# Tuning a minibinder against a nucleotidyltransferase domain protein

The target is the polymerase beta nucleotidyltransferase domain-containing protein from Candidatus Brocadiales.

Target sequence: MGIDKEKIIEYFQDKKGVVAVYLYGSVVTGKFVMNSDVDIALLTTPYNNLIESQRARIRYQTEISGLIRRDVDLVFLQEAGELLSFQILSRGQVIVETDKRIHRSFRAFRLIKCLDFKFLEDQMKRGMVTAMKEDVIG

Starting binder sequence: SEEERQEFAEITLASMDKILIAFKQLVDDLEDDDEEIKAIAQGVMDFLSRAFDFVKWYMKKYNASESVVETYESQKKEFEEYVKKFN

Backbone model:
């Protein structure tokens, strides 16, 4: 059972400021069931303030929910936390992309921001130090 | 202990997998004139190369389990595939 992606794609044809639209969550993982929310993430140009952002989010969510006759959980990708951002960017499906350069630049920088290079560097250092101590002591 | 060494390798490989996922996405996003993303992908590639060398060394030193070796080989295969795409 799928959702009507073409309706969502068509809905965004005339929406100014929308850079990219992602589907993510159960829709993409294949665990989608009859009562599942449809998880959508939008990358947009910035809003003037939080009130305008929240109004836009609620409007998109309500209109798309009515269009596809399913509950929609919509977030702005530029406002998402690191864990959710990584999930969306690494596992989501892009269904709309109106500005490839802006979208890909955002994706590259946000993905890097979500990674913990320091942890892995420290992990490797700890492994080497532990091995050296074992060789000397034992 | 042997259990601690096994867990260490597993945690290290899990961390590397997240970075590998990002590397693959960076490479898939590349266009000929995108020097900024290319520079980022290069840095991630260089880091992963060092991490794979470390795990190879660690596995040999401590005779890693079949499970750890299989995970390493799978990640390394994907990494090498994308290094070819990047270059």
């Amino acid at each position: 059972m799928g959702i009507d992606k073409e309706k969502i794609i068509e809905y965004f044809q005339d929406k100014k400021g929308v850079v990219a639209v992602y589907l993510y969550g159960s829709v993409v993982t294949g665990k989608f069931v009859m009562n599942s929310d449809v998880d959508i993430a939008l990358l947009t140009t910035p809003y003037n303030n939080l009130i305008e952002s929240q109004r836009a989010r609620i409007r998109y969510q309500t209109e798309i929910s009515g269009l596809i006759r399913r509950d929609v959980d919509l977030v702005f990708l530029q406002e998402a936390g690191e864990l959710l951002s990584f999930q969306i960017l690494s596992r989501g499906q892009v269904i709309v992309e109106t500005d490839k350069r802006i979208h890909r630049s955002f994706r590259a920088f946000r993905l890097i921001k979500c990674l913990d290079f320091k942890f892995l560097e420290d992990q490797m250092k700890r492994g080497m130090v532990t091995a050296m101590k074992e060789d000397v002591i034992g | 202990s042997e259990e601690e060494r096994q867990e260490f390798a597993e945690i290290t490989l899990a961390s590397m997998d997240k970075i590998l996922i990002a590397f693959k996405q960076l490479v898939d996003d590349l266009e000929d004139d995108d020097e900024e993303i290319k520079a980022i992908a290069q840095g991630v590639m260089d880091f992963l190369s060092r991490a794979f060398d470390f795990v190879k060394w660690y596995m040999k030193k401590y005779n890693a389990s079949e499970s750890v070796v299989e995970t390493y080989e799978s990640q390394k295969k994907e990494f090498e595939e994308y290094v070819k795409k990047f270059n």

All structures here are computed models, and the binding outcomes drawn from them are predictions, not measurements.

## Alanine 22 to leucine, aspartate 29 to alanine

The binder's Ala22 rests against target Leu115, while its Asp29 contacts target Arg104 and forms a salt bridge with Arg107. Changing both is predicted to be very harmful, so the starting design stays. The binder can no longer be placed reliably on the target. Crowding at position 22 or the lost charge pair could be responsible.

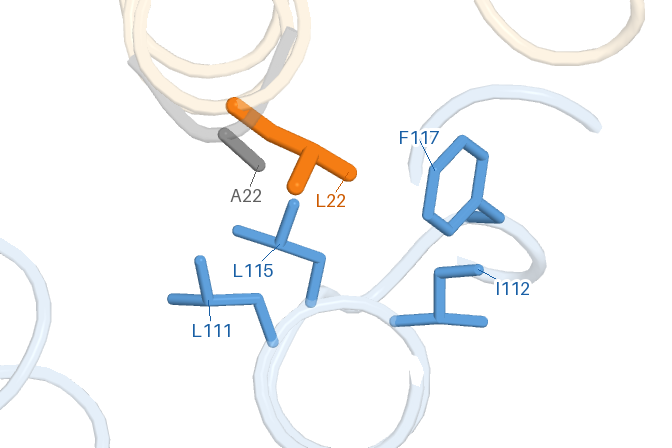
Alanine 22 (gray) to leucine (orange), with target Leu111, Ile112, Leu115 and Phe117 in blue. The close-ups each come from a single predicted structure, whose polar contacts are dashed; some don't hold up in repeat predictions, and the text doesn't count them.

## Threonine 12 to isoleucine

Thr12, in the binder's first helix, hydrogen-bonds to target Gln123. Isoleucine is predicted to be harmless but brings no gain and is not kept. It lies against target Leu120 and Gln123, so nonpolar contact may make up for the missing hydroxyl.

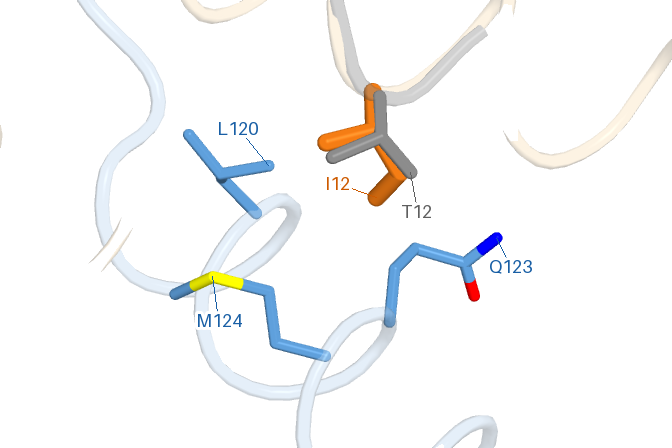
Threonine 12 to isoleucine, with target Leu120, Gln123 and Met124.

## Phenylalanine 47 to leucine

In the binder's second helix, Phe47 meets target Phe117 and Leu120. The prediction for leucine is harmless, and phenylalanine stays. Leucine keeps both partners and adds target Glu121, suggesting that this patch does not require an aromatic ring.

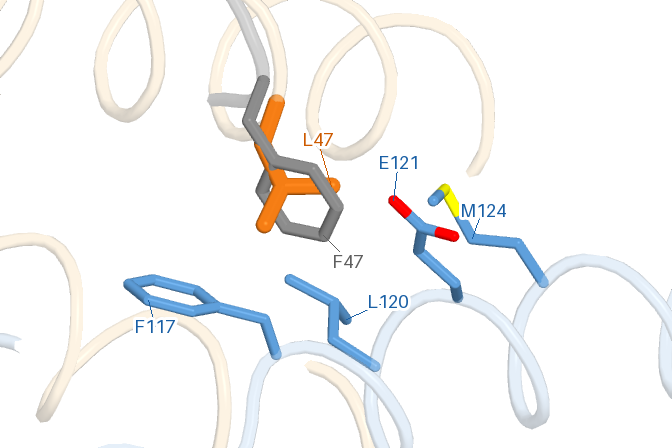
Phenylalanine 47 to leucine, beside target Phe117, Leu120 and Glu121.

## Lysine 18 to methionine, glutamate 31 to leucine

Binder Lys18 lies against target Phe86, and Glu31, in the binder's loop, forms a salt bridge with target Arg104. Together the changes are predicted to be helpful, making this the best design so far.

Both new side chains keep the old partners through nonpolar contact, and binder Asp34 gains a salt bridge with target Arg101. Arginine's hydrocarbon stem may suit leucine, though neither change can be credited alone.

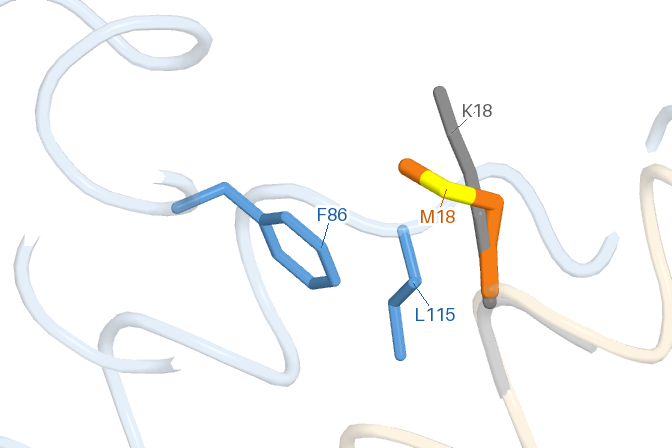
Lysine 18 to methionine, with target Phe86 and Leu115.

## Methionine 18 to tryptophan, aspartate 34 to glutamate

The binder's new Met18 touches target Phe86, and its Asp34 pairs with target Arg101. These replacements are predicted to be very harmful and are dropped. The model yields no trustworthy bound arrangement to inspect. Tryptophan may be too bulky here, but the longer glutamate could also disturb the loop.

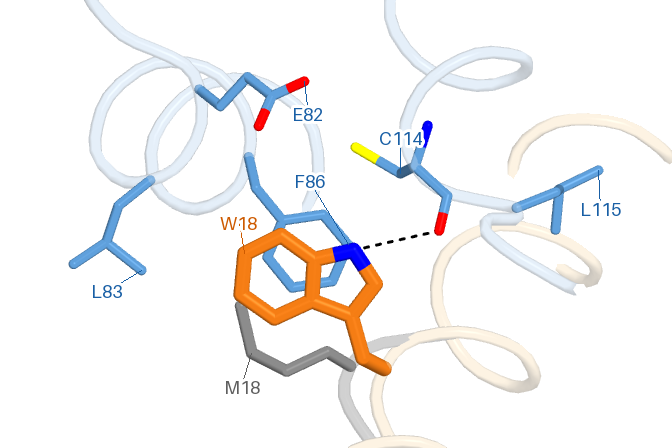
Methionine 18 to tryptophan, near target Leu83, Phe86 and Leu115.

## Glutamine 25 to aspartate

Binder Gln25 sits against target Arg107 and Leu111. Aspartate is predicted to be strongly harmful, so glutamine remains. The new residue still touches Leu111 and even forms a salt bridge with Arg107, so the contacts do not explain the loss. One possibility is the cost of partly burying a charge close to binder Asp29.

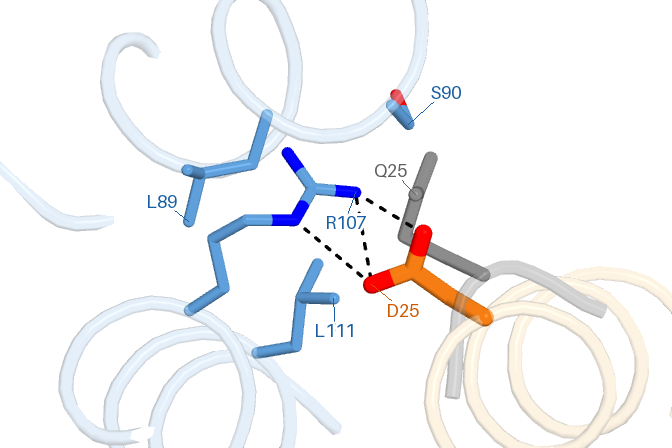
Glutamine 25 to aspartate, with target Arg107 and Leu111.

## Serine 15 to glutamine

Ser15 of the binder contacts target Phe119. Lengthening it is predicted to be harmless, with no advantage to carry forward. Glutamine also reaches target Leu120, but binder Phe8 loses a backbone hydrogen bond to target Gln123, and the effects may cancel.

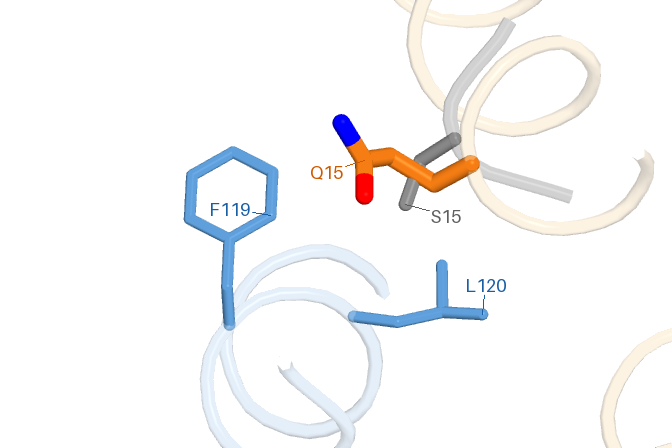
Serine 15 to glutamine, beside target Phe119 and Leu120.

## Leucine 31 to tyrosine, glutamate 36 to leucine

Binder Leu31 leans on target Arg104, while binder Glu36 only grazes target Ser105 and Phe109. The pair is predicted to be very harmful and is discarded. Neither new residue holds a consistent contact, and binder Asp33 loses its salt bridge with target Arg101. The loop probably sits less well, though either change could be the cause.

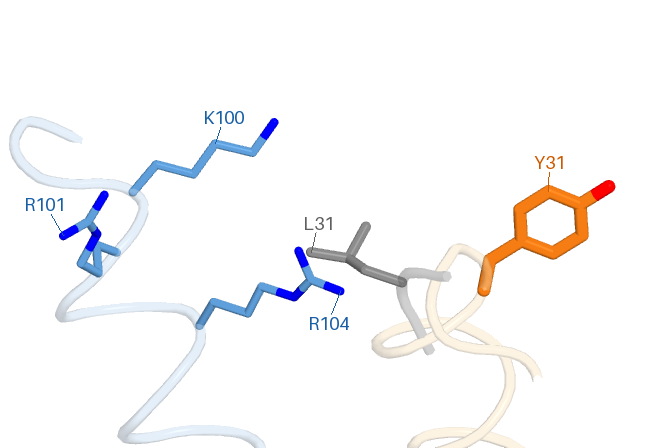
Leucine 31 to tyrosine, with target Lys100, Arg101 and Arg104.

## Isoleucine 37 to phenylalanine, alanine 51 to glycine

In the binder's second helix, Ile37 touches target Arg104 and Ala108, and Ala51 touches target Met124. The predicted effect is harmful, and neither change is kept. Phe37 retains the same partners, but Gly51 hardly reaches Met124. Glycine may cost both contact and helix stability, although the larger ring could contribute too.

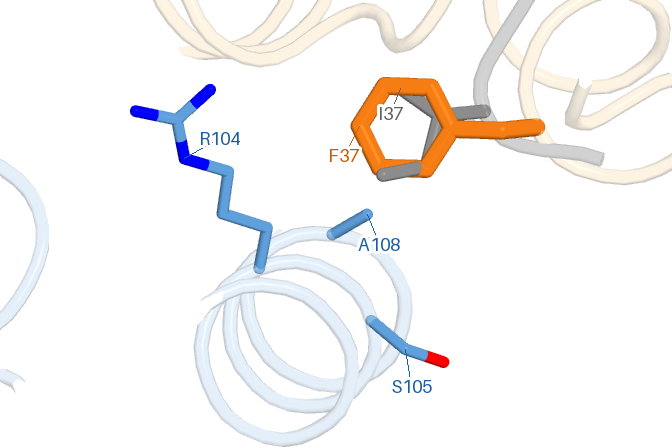
Isoleucine 37 to phenylalanine, near target Arg104, Ser105 and Ala108.

## Methionine 18 to arginine, aspartate 33 to proline

Binder Met18 contacts target Phe86, and Asp33 in the binder's loop pairs with target Arg101. This combination is predicted to be helpful and becomes the best design so far.

Arg18 stays against Phe86, Pro33 only brushes Arg101, and binder Leu31 gains contact with target Lys100. Arginine can interact favorably with an aromatic ring, and proline can stiffen a loop. Either might outweigh the lost salt bridge.

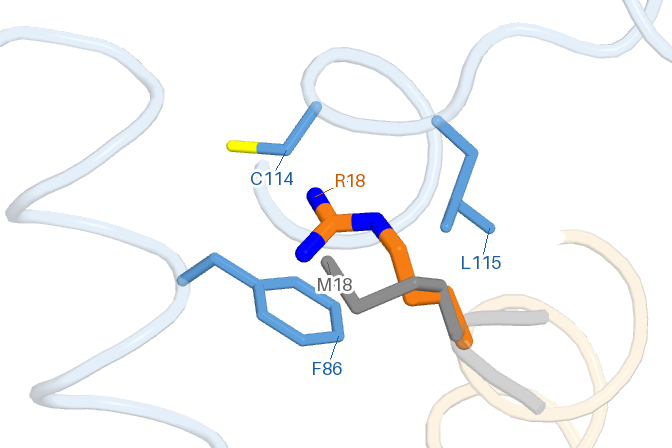
Methionine 18 to arginine, with target Phe86, Cys114 and Leu115.

## Arginine 5 to histidine

Near the binder's N-terminus, Arg5 forms a salt bridge with target Glu134. Histidine is predicted to be harmful, so arginine stays. Shorter and mostly uncharged at neutral pH, histidine makes only faint contact with Glu134, which points to the lost charge pair as the cause.

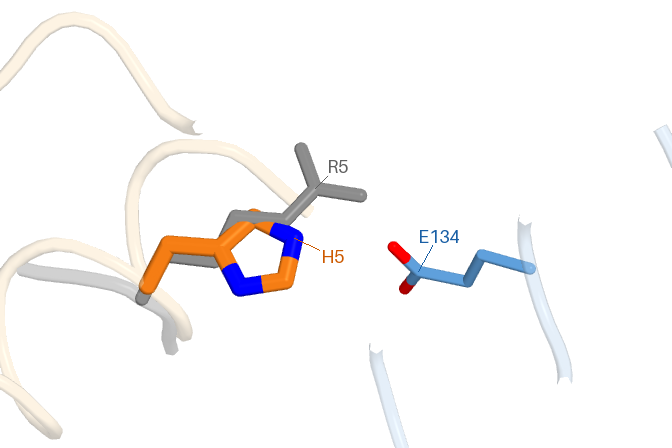
Arginine 5 to histidine, with target Glu134.

## Phenylalanine 8 to tyrosine, alanine 51 to tryptophan

Binder Phe8 covers target Gln123 and Gly127, while binder Ala51 lightly touches target Leu120 and Met124. Enlarging both is predicted to be very harmful, and the design is set aside.

Tyr8 hydrogen-bonds to the backbone of target Met124, and Trp51 meets target Met124 and Lys125. However, binder Ile11 and Thr12 lose their hold on target Phe119 and Gln123, respectively, suggesting that the added bulk displaces the first helix.

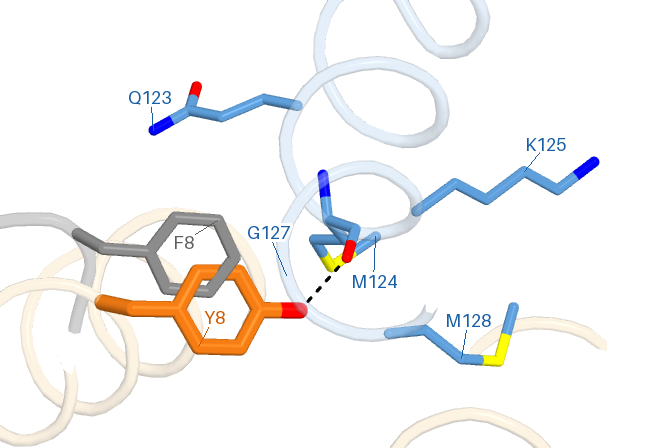
Phenylalanine 8 to tyrosine, beside target Gln123, Met124 and Gly127.

## Phenylalanine 8 to proline, proline 33 to glutamate

Binder Phe8 again starts against target Gln123 and Gly127, with binder Pro33 just reaching target Arg101. These changes are predicted to be harmful and are not adopted. Neither new residue engages the target consistently, and binder Thr12 loses its hydrogen bond to Gln123. Proline removes the ring and may distort the helix, though its effect cannot be separated from the loop change.

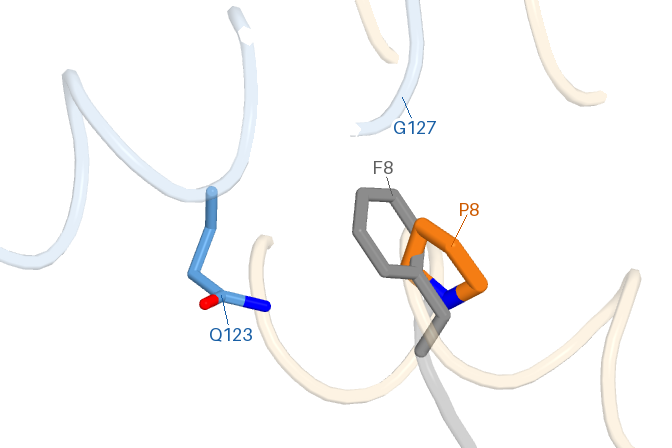
Phenylalanine 8 to proline, with target Gln123 and Gly127.

## Isoleucine 40 to leucine

Binder Ile40 nestles against target Phe109 and Ile112. Leucine is predicted to be helpful, giving a new best design so far. It keeps those contacts and adds target Ala108. The two side chains are the same size, so the gain probably reflects a better-fitting shape, perhaps aided by leucine's preference for helices.

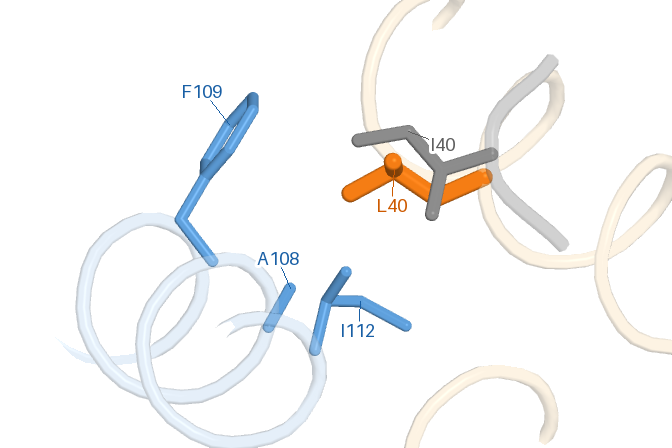
Isoleucine 40 to leucine, near target Ala108, Phe109 and Ile112.

## Lysine 61 to arginine

Binder Lys61 touches target Ala131 and forms a salt bridge with target Asp135. The swap is predicted to be harmless but no better, and lysine is retained. Arginine adds a salt bridge with target Glu134 and a hydrogen bond to the Ala131 backbone. Such polar contacts may yield little because they compete with water.

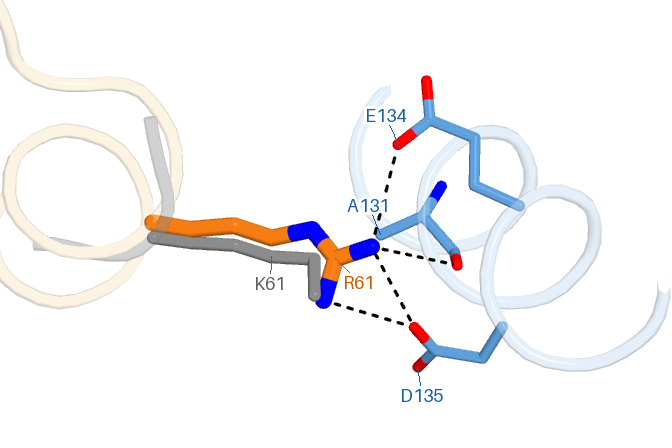
Lysine 61 to arginine, with target Ala131, Glu134 and Asp135.

## Alanine 51 to tyrosine, lysine 61 to isoleucine

Binder Ala51 meets target Met124, and binder Lys61 pairs with target Asp135. Replacing them is predicted to be very harmful, so both stay. Tyr51 spreads over target Leu120, Glu121 and Met124, while Ile61 scarcely reaches Asp135. The lost salt bridge and crowding by the ring are both plausible causes.

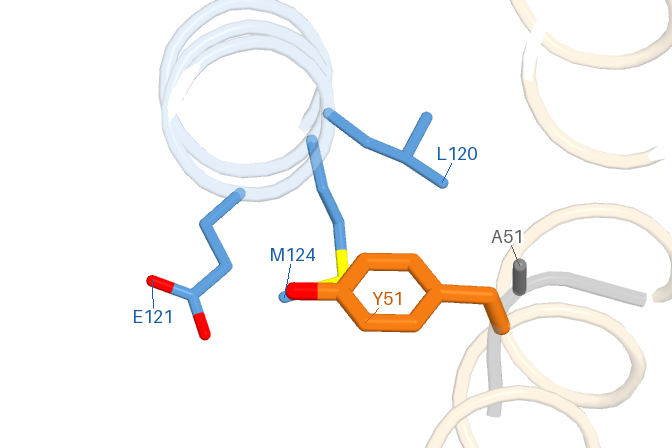
Alanine 51 to tyrosine, beside target Leu120, Glu121 and Met124.

## Isoleucine 37 to valine, alanine 51 to leucine

Binder Ile37 contacts target Arg104 and Ala108, and binder Ala51 contacts target Met124. The pair is predicted to be harmless, leaving the best design so far unchanged. Val37 gives up Arg104 while Leu51 adds target Leu120, so a loss may balance a gain.

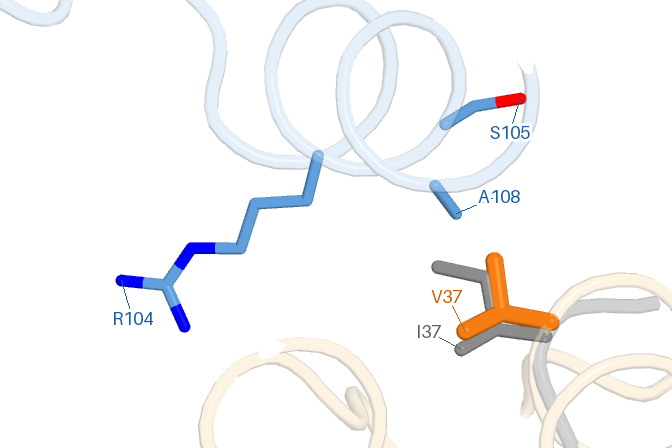
Isoleucine 37 to valine, with target Arg104, Ser105 and Ala108.

## Isoleucine 19 to phenylalanine

Ile19, in the binder's first helix, touches target Leu115 and Phe117. Phenylalanine is predicted to be helpful and is kept. It holds those partners and extends to target Asp116 and Leu120. The ring probably fills this largely nonpolar patch better, outweighing contacts lost at binder positions 8, 12 and 51.

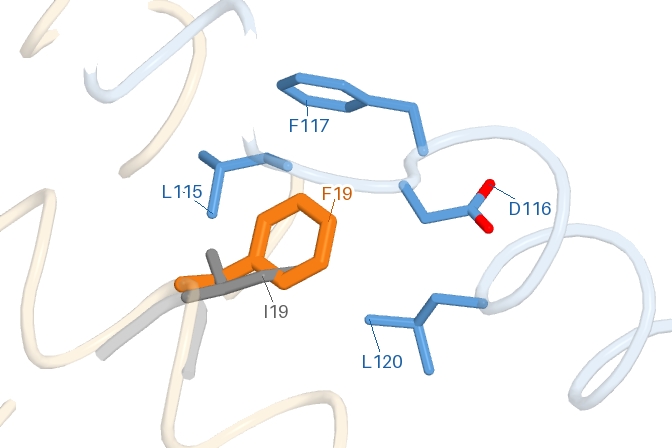
Isoleucine 19 to phenylalanine, among target Leu115, Asp116, Phe117 and Leu120.

## The resulting design and what the target wants

The best design overall carries Arg18, Phe19, Leu31, Pro33 and Leu40. It is predicted to be far better than the starting binder, and its interface is modeled with confidence.

Final binder sequence: SEEERQEFAEITLASMDRFLIAFKQLVDDLLDPDEEIKALAQGVMDFLSRAFDFVKWYMKKYNASESVVETYESQKKEFEEYVKKFN

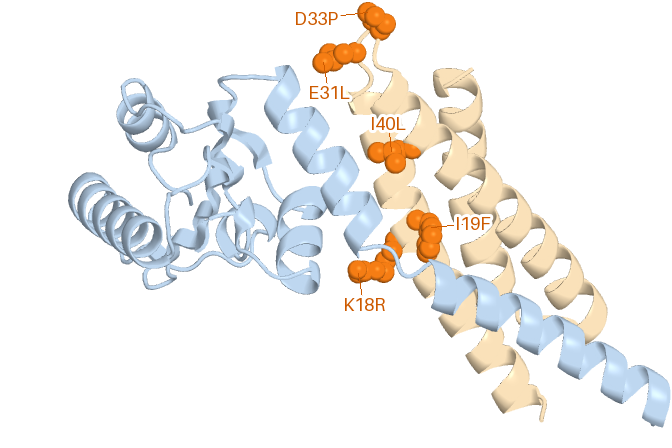
The final complex, with the target in pale blue, the binder in pale orange and side chains that differ from the start as orange spheres.

The predictions favor well-fitted nonpolar side chains along both contacting helices. The clearest evidence comes from single changes: binder Phe19 against target Leu115, Phe117 and Leu120, and binder Leu40 against target Ala108, Phe109 and Ile112. Binder Phe8, Phe47, Phe54 and Trp57 extend this surface, although position 47 also accepts leucine and the last two are untested.

Around that core, the models favor positive side chains at binder positions 5 and 61, facing target Glu134 and Asp135, and they retain binder Asp29 opposite target Arg107. They also favor a long, flexible residue at binder position 18 beside target Phe86, with Leu31 and Pro33 in the binder's loop, though these gains all come from paired changes.

The predictions argue against aspartate at binder position 25 and histidine at 5. Less certainly, because the changes come in pairs, they disfavor large rings at 18, 31 and 51, extra bulk at 22, and proline or glycine within the helices. An added salt bridge or hydrogen bond does not by itself improve predicted binding to this target.